Target, a signal transduction histidine kinase from Eubacteriales (possibly a single domain): MTFTEKIEDILPEIDIDTGLMYCGDDEELFEEVVGEFIDGEMTASIEENYENENWKNYQIQVHAVKGTSLTIGAKKLHEEAMEIEQSVKKGDVDFAKEHHEAFMSHYKNVLEGLKRCIE

Starting nanobody, numbered sequentially along the chain: QVQLVESGGGLVQPGGSLRLSCAASGFTFHLSSMTWVRQAPGKGPEWIATISSRGSATYDDSTKGRFTISRDNAKNTLYLQMTSLKPEDTALYYCAKVFILPIFYPGLEFDYRGPGTQVTVSS

Predicted starting complex, target first:
């Protein structure tokens, strides 16, 4: 199976057309960008900042997930990160606390699915 | 943990040949563009060549035709075959990963380059 066929099978929520568009329709480049998304994942550090209520660093990391998830076509993850980032910017940490666990679970699910696609 | 380790350097006479290796681990090597860089004493770093994940290579003009970059993705290894070596090729040679994403993730403070292997071309 090709890389994009594996994504369609394992992680259909990824909008492949969007990911390819950001990569100039170059599938090799898109694969390389997905590899960087996996290698640079921040799940442990985001959880640590959340537990320590370090909202400044938490916001910075969620901002990075917002940008990189869109680049690979993970649009739902992008929207979740955007909403949490915006709430923390406004000082609404209650919203972030309400949504953090679902966001992290989804982020981990996307990472695990992508890891299976590059095997 | 990301690790890049170069080997294959040494002392060689002008006109000689060497093959450098770079063993990679701790990242998705088979999906990474990789590069060789050299640094001579008292000079800044000099780019030599870059190879894409699927093997498309580009070269600096000064070494084109004499140096060949290659990779073995099954072994997570990058190579530089050097021929027709000259005294001006004397330098520390190191490999590195090329980053494509424009924003480096906060808190990712690791070095995707190796410590290098010394090449000395002398009579």
């Amino acid at each position: 199976m090709t890389f994009t066929e594996k994504i369609e099978d394992i992680l259909p929520e990824i909008d492949i057309d969007t990911g390819l568009m950001y990569c100039g329709d170059d599938e090799e480049l898109f694969e390389e960008v997905v590899g960087e998304f996996i290698d640079g994942e921040m799940t442990a550090s985001i959880e640590e900042n959340y537990e320590n209520e370090n909202w400044k660093n938490y916001q910075i990391q969620v901002h990075a997930v917002k940008g990189t998830s869109l680049t690979i076509g993970a649009k739902k993850l992008h929207e979740e990160a955007m909403e949490i980032e915006q709430s923390v910017k406004k000082g609404d940490v209650d919203f972030a606390k309400e949504h953090h666990e679902a966001f992290m679970s989804h982020y981990k699910n996307v990472l695990e699915g992508l890891k299976r696609c590059i095997e | 943990q990301v690790q890049l380790v170069e080997s294959g350097g040494g002392l060689v006479q002008p006109g000689g040949s060497l093959r450098l290796s770079c063993a990679a681990s701790g990242f998705t090597f088979h999906l990474s563009s990789m590069t060789w860089v050299r640094q001579a004493p008292g000079k800044g770093p000099e780019w030599i060549a870059t190879i894409s994940s699927r093997g498309s290579a580009t070269y600096d003009d000064s070494t084109k035709g004499r140096f060949t970059i290659s990779r073995d993705n099954a072994k997570n290894t990058l190579y530089l075959q050097m021929t027709s070596l000259k005294p001006e090729d004397t330098a520390l040679y190191y490999c590195a990963k090329v980053f494509i994403l424009p924003i480096f993730y906060p808190g990712l403070e690791f070095d995707y380059r190796g410590p290098g292997t010394q090449v000395t071309v002398s009579s």

The structures and binding outcomes described here are predictions, with no experimental measurements behind them.

## Candidate 1: H30R/S52K

Against the starting sequence, the H30R/S52K variant is predicted to bind far tighter. In CDR2, Ser52 hydrogen-bonds to target Glu28, whereas Lys52 lies against Glu28 and forms a salt bridge with target Asp26. In CDR1, Arg30 keeps the hydrogen bond that histidine makes to the backbone of target Ile118. Binder Phe104 also gains contact with target Glu36 and Thr68. A positive charge plausibly suits the acidic patch, although this comparison cannot separate the replacements. Both enter the parent sequence, on which further candidates are built.

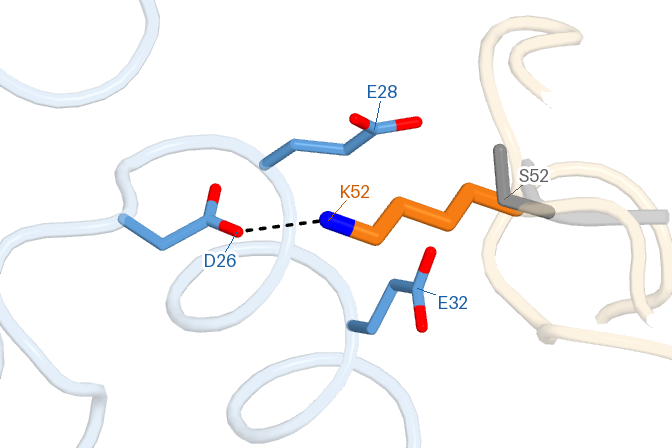
S52K beside target Asp26, Glu28 and Glu32, with the old side chain gray, the new one orange and target residues blue. In every panel, a dashed line is a polar contact in that particular model; the description keeps to bonds found in a majority of the models.

## Candidate 2: L31V/F99Y

Binding is evaluated for L31V/F99Y, which is predicted to hurt it. Val31 in CDR1 retains the leucine's contacts with target Glu31 and Ile118 and adds Glu32, while either ring at CDR3 position 99 only grazes target Glu36. Binder Arg30 gains a salt bridge to target Glu31, but binder Leu101 loses target Thr71. These mixed changes do not clearly explain the decline, and neither replacement is kept.

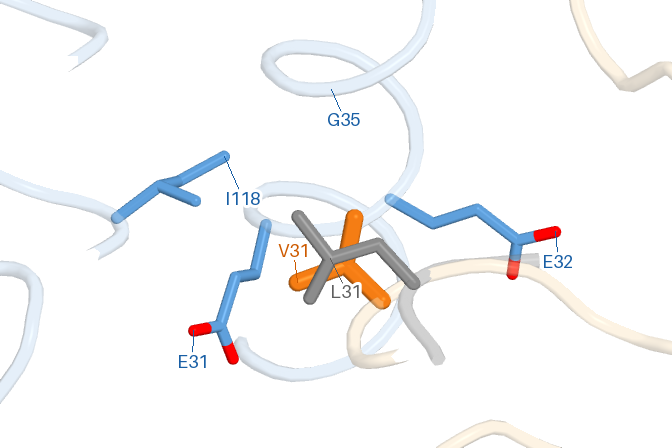
L31V with target Glu31, Glu32, Gly35 and Ile118.

## Candidate 3: T28I

With T28I, the binder's predicted hold on the target is essentially unchanged. Thr28 in CDR1 hydrogen-bonds to target Asp39 through both backbone and side chain. Isoleucine keeps only the backbone bond but rests against target Gly35, Ile38 and Asp39, and binder Phe104 loses target Glu36. The new packing may roughly offset these losses. The parent sequence retains threonine.

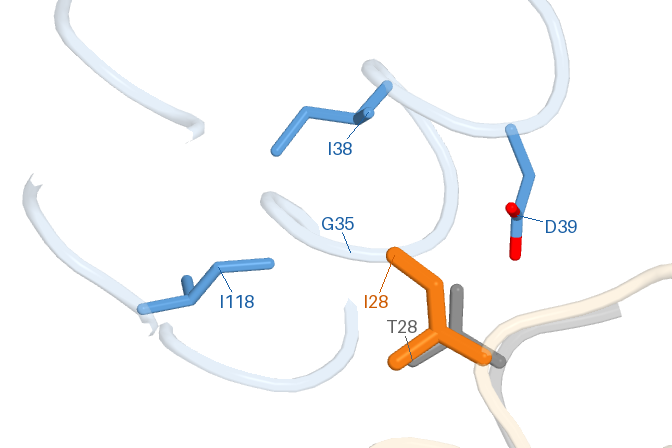
T28I with target Gly35, Ile38, Asp39 and Ile118.

## Candidate 4: L31H/R54K/S56Y

Relative to the parent sequence, L31H/R54K/S56Y is predicted to bind far more weakly. In the parent, binder Leu31 contacts target Glu31 and Ile118, binder Arg54 pairs with Glu31 and holds target Glu28, and binder Ser56 hardly reaches Glu28. The variant cannot be placed reliably on the target, so its contacts are unknown and no single replacement can be blamed. All are dropped.

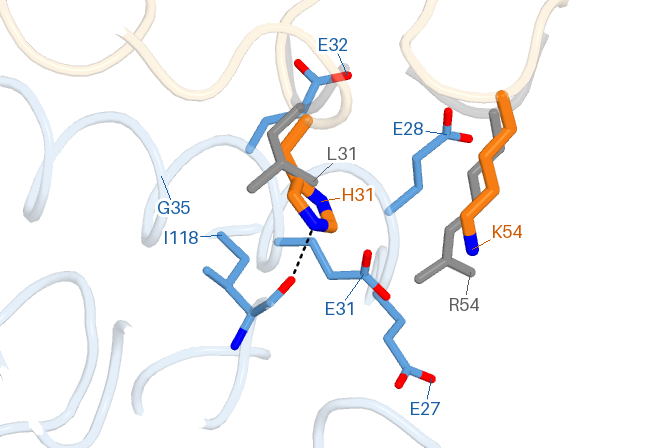
L31H and R54K near target Glu28, Glu31, Glu32 and Ile118.

## Candidate 5: K97S/I100F

Evaluation of K97S/I100F predicts a large loss of binding. In CDR3, Lys97 forms a salt bridge with target Glu36, and Ile100 sits against target Leu29, Glu32 and Val33. Ser97 has no stable contact, and the binder adopts a different pose, with Phe100 against target Val33, Glu36, Phe37 and Thr68 and its backbone bond moved from Glu36 to Thr71. The lost charge, the bulkier ring or both could be responsible. The parent sequence stands.

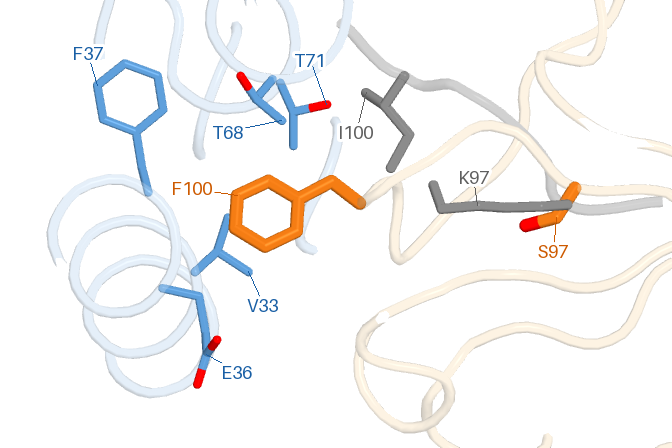
K97S/I100F with target Val33, Glu36, Phe37, Thr68 and Thr71, the parent binder superimposed on the variant's pose.

## Candidate 6: I100H

With I100H, the modelled hold on the target tightens greatly. Histidine preserves the isoleucine's packing against target Leu29, Glu32 and Val33 and its backbone bond to Glu36, while adding a hydrogen bond to Glu32 and packing against Glu36. Binder Phe104 shifts from target Glu36 to Gly67. The imidazole ring probably suits this site because it covers nonpolar surface while donating a hydrogen bond to a carboxylate. His100 joins the parent sequence.

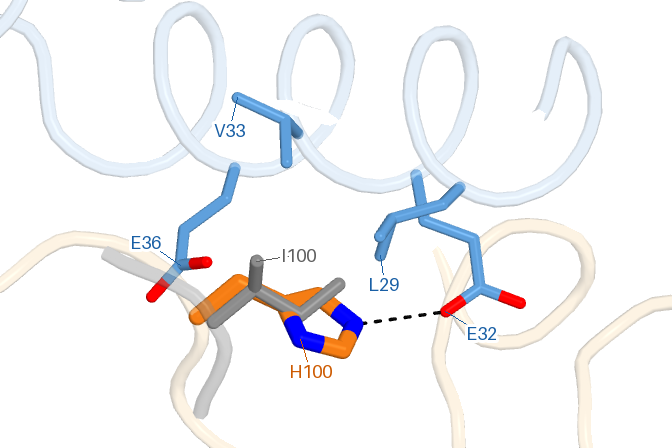
I100H with target Leu29, Glu32, Val33 and Glu36.

## Candidate 7: S53H/R54Y

Compared with the parent sequence, S53H/R54Y is expected to bind more weakly. In CDR2, Ser53 hydrogen-bonds to target Glu28 and Glu32, whereas His53 engages only Glu28. Tyr54 keeps the arginine's contacts with Glu28 but substitutes a hydrogen bond for the salt bridge to target Glu31. Poorer pairing with these glutamates is a likely cause, and the pair is set aside.

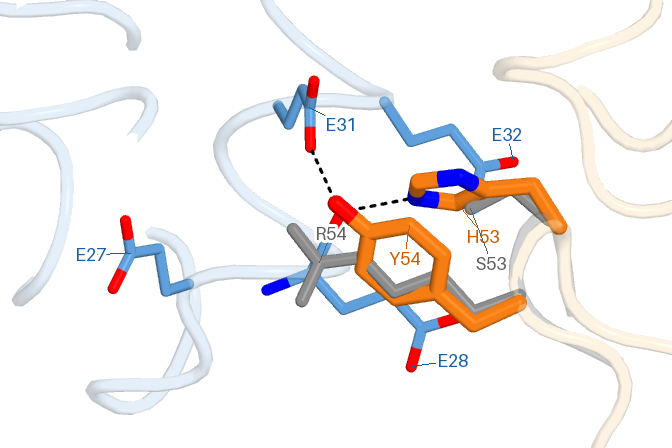
S53H/R54Y with target Glu27, Glu28, Glu31 and Glu32.

## Candidate 8: R30K/S53A

Binding is computed for R30K/S53A, which hurts it severely. Binder Lys30 loses the arginine's hydrogen bond to the backbone of target Ile118. Binder Ala53 keeps its backbone bond and packing with target Glu32 but has no hydroxyl to bond with Glu28 or Glu32. Both conservative replacements thus remove hydrogen bonds, and either may account for the loss. Neither is retained.

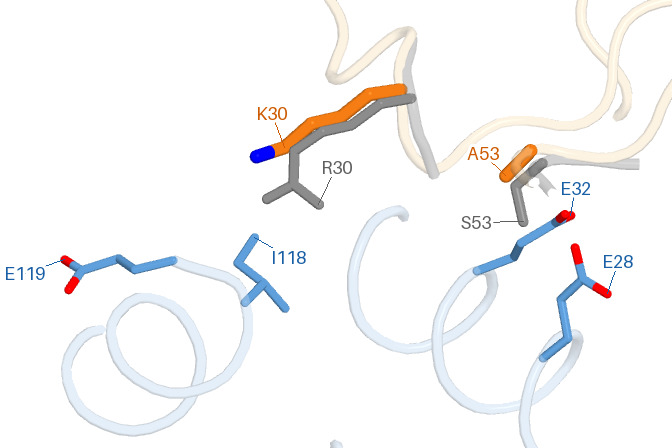
R30K/S53A with target Glu28, Glu32, Ile118 and Glu119.

## Candidate 9: K52S

With K52S, the predicted hold loosens sharply. Restoring the starting serine removes the lysine that pairs with target Asp26 and lies along Glu28, and no dependable binding geometry emerges. This single replacement shows that Lys52 matters in the current parent sequence, probably through its charge and reach, and suggests that it contributes to the gain in candidate 1. Lysine stays.

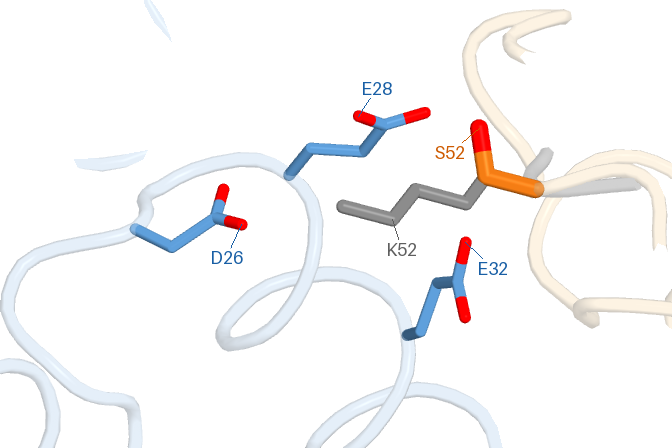
K52S with target Asp26, Glu28 and Glu32, the variant superimposed on the parent's pose.

## Candidate 10: S32N

The S32N variant is predicted to bind far more weakly than the parent sequence. Ser32 in CDR1 makes only marginal contact with target Glu32, and the variant's placement is uncertain, so contacts do not explain the result. The position may have little room for a larger side chain, or may help shape the loop. Serine is kept.

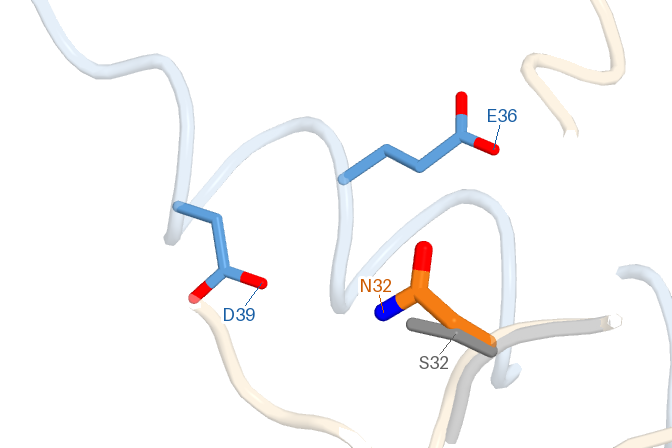
S32N with target Glu36 and Asp39.

## Candidate 11: R30Y/L31N

Evaluation of R30Y/L31N predicts much poorer binding. The parent's Arg30 bonds to the backbone of target Ile118, and its Leu31 rests on target Glu31 and Ile118. The variant yields no trustworthy complex for comparison. Losing the flexible hydrogen-bond donor, the nonpolar packing or both may release this part of CDR1. The parent sequence is unchanged.

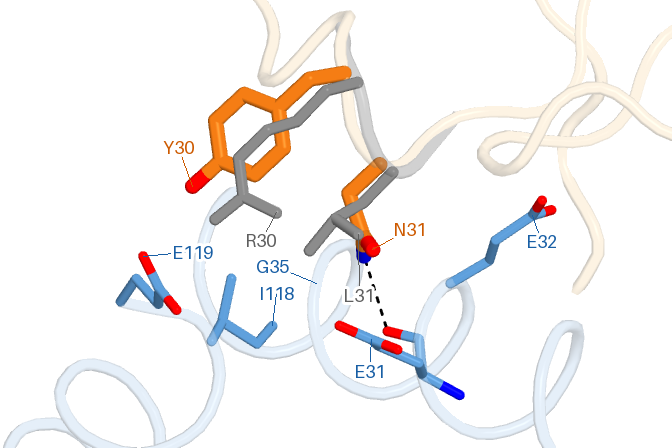
R30Y/L31N near target Glu31, Gly35, Ile118 and Glu119.

## Candidate 12: T28I/G55T/P102R

With T28I/G55T/P102R, the computed hold on the target tightens. Binder Ile28 again trades a side-chain hydrogen bond for packing against target Gly35, Ile38 and Asp39. Thr55 in CDR2, like glycine, only brushes target Glu28, and neither residue at CDR3 position 102 makes a lasting contact. Binder Ser53 loses its hydrogen bond to Glu28.

The contacts leave the gain unexplained, particularly as T28I alone is neutral in an earlier background. Arg102 could offer long-range attraction to the acidic target, but its effect is not isolated. All three replacements enter the parent sequence.

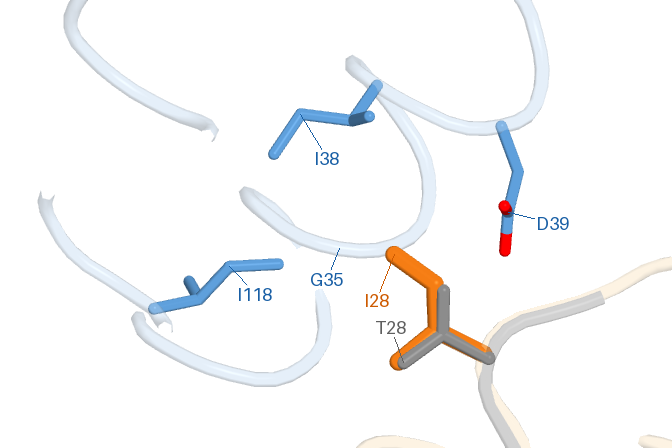
T28I beside target Gly35, Ile38, Asp39 and Ile118.

## Candidate 13: I28L/R30L/Y105A

Against the parent sequence, I28L/R30L/Y105A is predicted to bind far more weakly. Binder Leu28 keeps the isoleucine's contacts and adds target Ile118, but binder Leu30 loses the hydrogen bond to that residue. In CDR3, Tyr105 covers target Met42, Ala64 and Thr68, a surface that alanine scarcely reaches. Binder Leu31, Leu101 and Phe104 also lose some packing. The losses at positions 30 and 105 are the likelier causes, and nothing is carried forward.

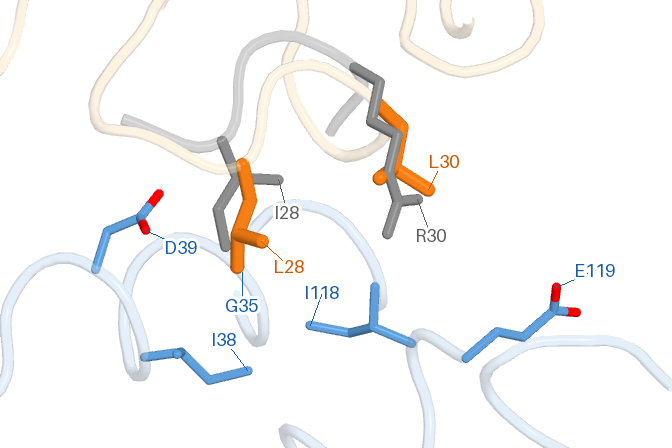
I28L and R30L near target Gly35, Ile38, Asp39 and Ile118.

## Candidate 14: L101N

Binding is modelled for L101N, which hurts it. Leu101 in CDR3 nestles among target Val33, Glu36, Phe37, Thr68 and Thr71. Asparagine keeps the backbone bond to Glu36 and adds a hydrogen bond to Thr71 but gives up the packing. Binder His100 and Tyr105 also lose packing with target Glu36 and Met42, respectively. A polar bond apparently cannot compensate for the buried hydrocarbon, and leucine remains.

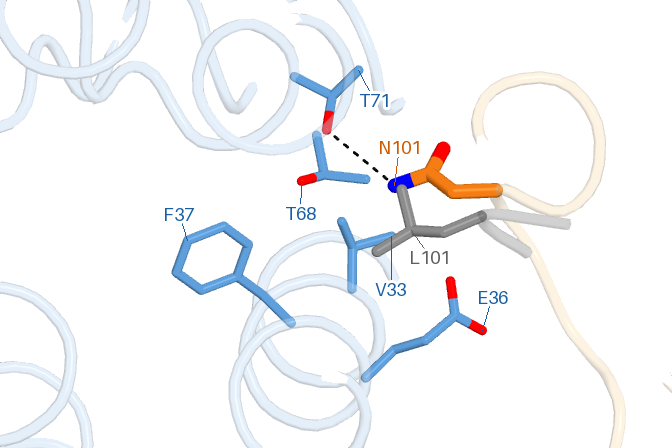
L101N with target Val33, Glu36, Phe37, Thr68 and Thr71.

## Candidate 15: S32R/H100V

With S32R/H100V, the expected hold on the target loosens greatly. Unlike serine, binder Arg32 lies against target Glu36 and forms a salt bridge with Asp39. Binder Val100 retains packing with target Leu29, Val33 and Glu36 but cannot hydrogen-bond to target Glu32. Binder Ser53 also lets go of Glu32, while regaining its bond to target Glu28. The new salt bridge seems insufficient to offset the disruption around Glu32, and both replacements are discarded.

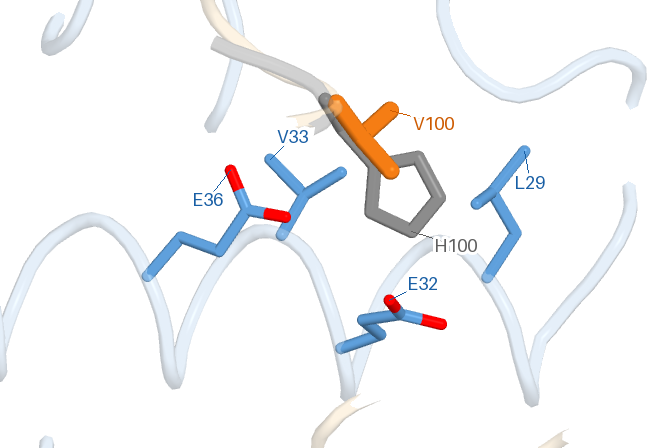
H100V with target Leu29, Glu32, Val33 and Glu36.

## Candidate 16: H100V/G107N

The H100V/G107N variant is predicted to bind more weakly than the parent sequence. Val100 again loses the hydrogen bond to target Glu32, and CDR3 position 107 has no stable contact before or after. Binder Ser33 loses its backbone bond to Glu32, while binder Ser53 regains target Glu28. The declines in both valine variants suggest that the histidine's hydrogen bond matters, and the steeper one hints at an added cost of S32R, though neither variant isolates H100V. The parent sequence stands.

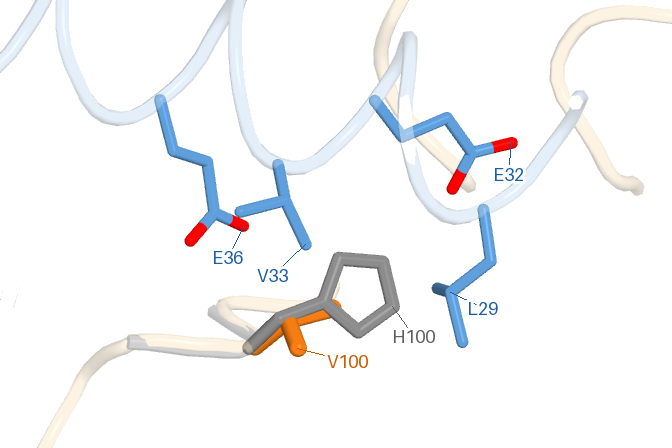
H100V beside target Leu29, Glu32, Val33 and Glu36.

## Candidate 17: L101I/Y105S

Evaluation of L101I/Y105S predicts reduced binding. Binder Ile101 keeps the backbone bond to target Glu36, but its packing shrinks to Val33 and Thr68. Binder Ser105 leaves the tyrosine's patch on the target uncovered, and binder Phe104 loses target Gly67. Side-chain shape may therefore matter at position 101, although the missing ring at 105 could equally explain the result. Neither replacement is adopted.

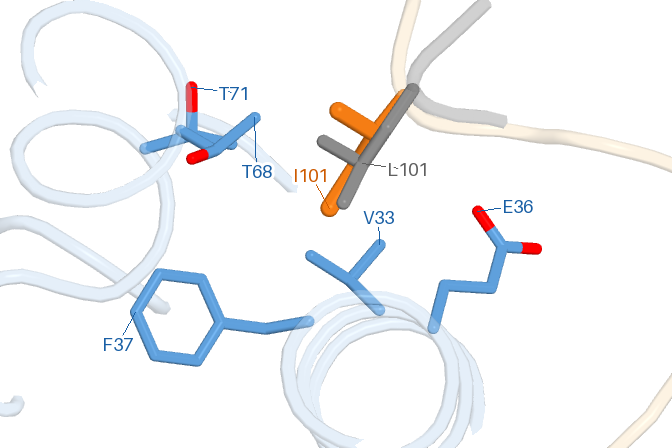
L101I with target Val33, Glu36, Phe37, Thr68 and Thr71.

## Candidate 18: F27G/L31I/Y105W

With F27G/L31I/Y105W, the predicted hold loosens sharply. Binder Trp105 touches target Ala64 but loses Met42 and Thr68. Binder Ile31 keeps the leucine's contacts and adds target Gly35, and binder Ile28, Arg30 and Ser53 also gain interactions. CDR1 position 27 only skims target Asp39 with either residue, but glycine could deprive the loop of internal support. That effect or a poor tryptophan fit may outweigh the added contacts. The variant is not kept.

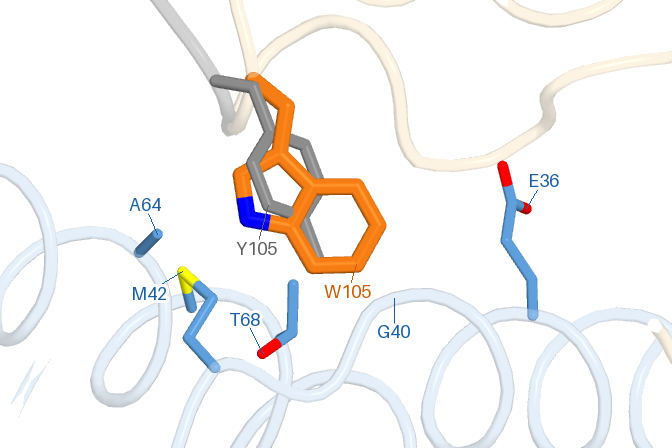
Y105W with target Glu36, Gly40, Met42, Ala64 and Thr68.

## Overall design and target preferences

Candidate 12 ranks best overall and is predicted to bind far tighter than the starting nanobody.

Its sequence carries T28I/H30R/S52K/G55T/I100H/P102R: QVQLVESGGGLVQPGGSLRLSCAASGFIFRLSSMTWVRQAPGKGPEWIATIKSRTSATYDDSTKGRFTISRDNAKNTLYLQMTSLKPEDTALYYCAKVFHLRIFYPGLEFDYRGPGTQVTVSS

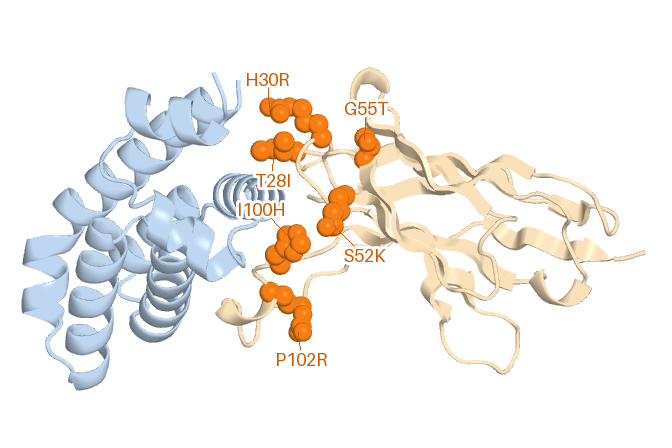
The whole complex, with the target pale blue, the binder pale orange and side chains that differ from the start as orange spheres.

The predictions favor a binder that meets the target's acidic helical surface with positive charges and hydrogen-bond donors, and covers the adjoining nonpolar surface closely. Single replacements give the clearest support to three binder residues: Lys52 near target Asp26 and Glu28, His100 bonding to target Glu32 while covering Leu29 and Val33, and Leu101 filling the space by target Val33, Phe37, Thr68 and Thr71. In the best design, Lys52 retains its packing against Glu28, although the Asp26 salt bridge is not seen.

Combined replacements less directly favor binder Arg30 and Leu31 beside target Ile118, a small hydroxyl-bearing Ser53 at target Glu32, Arg54 and Lys97 opposite target Glu31 and Glu36, and Tyr105 across target Met42, Ala64 and Thr68. Binder position 28 accepts threonine or isoleucine.

The predictions disfavor enlarging binder Ser32, shortening Lys52 to serine, putting a polar amide at position 101 and giving up hydrogen bonds to target Glu32. Every variant that replaces Tyr105 also ranks lower, and a newly gained salt bridge or hydrogen bond does not by itself ensure better predicted binding.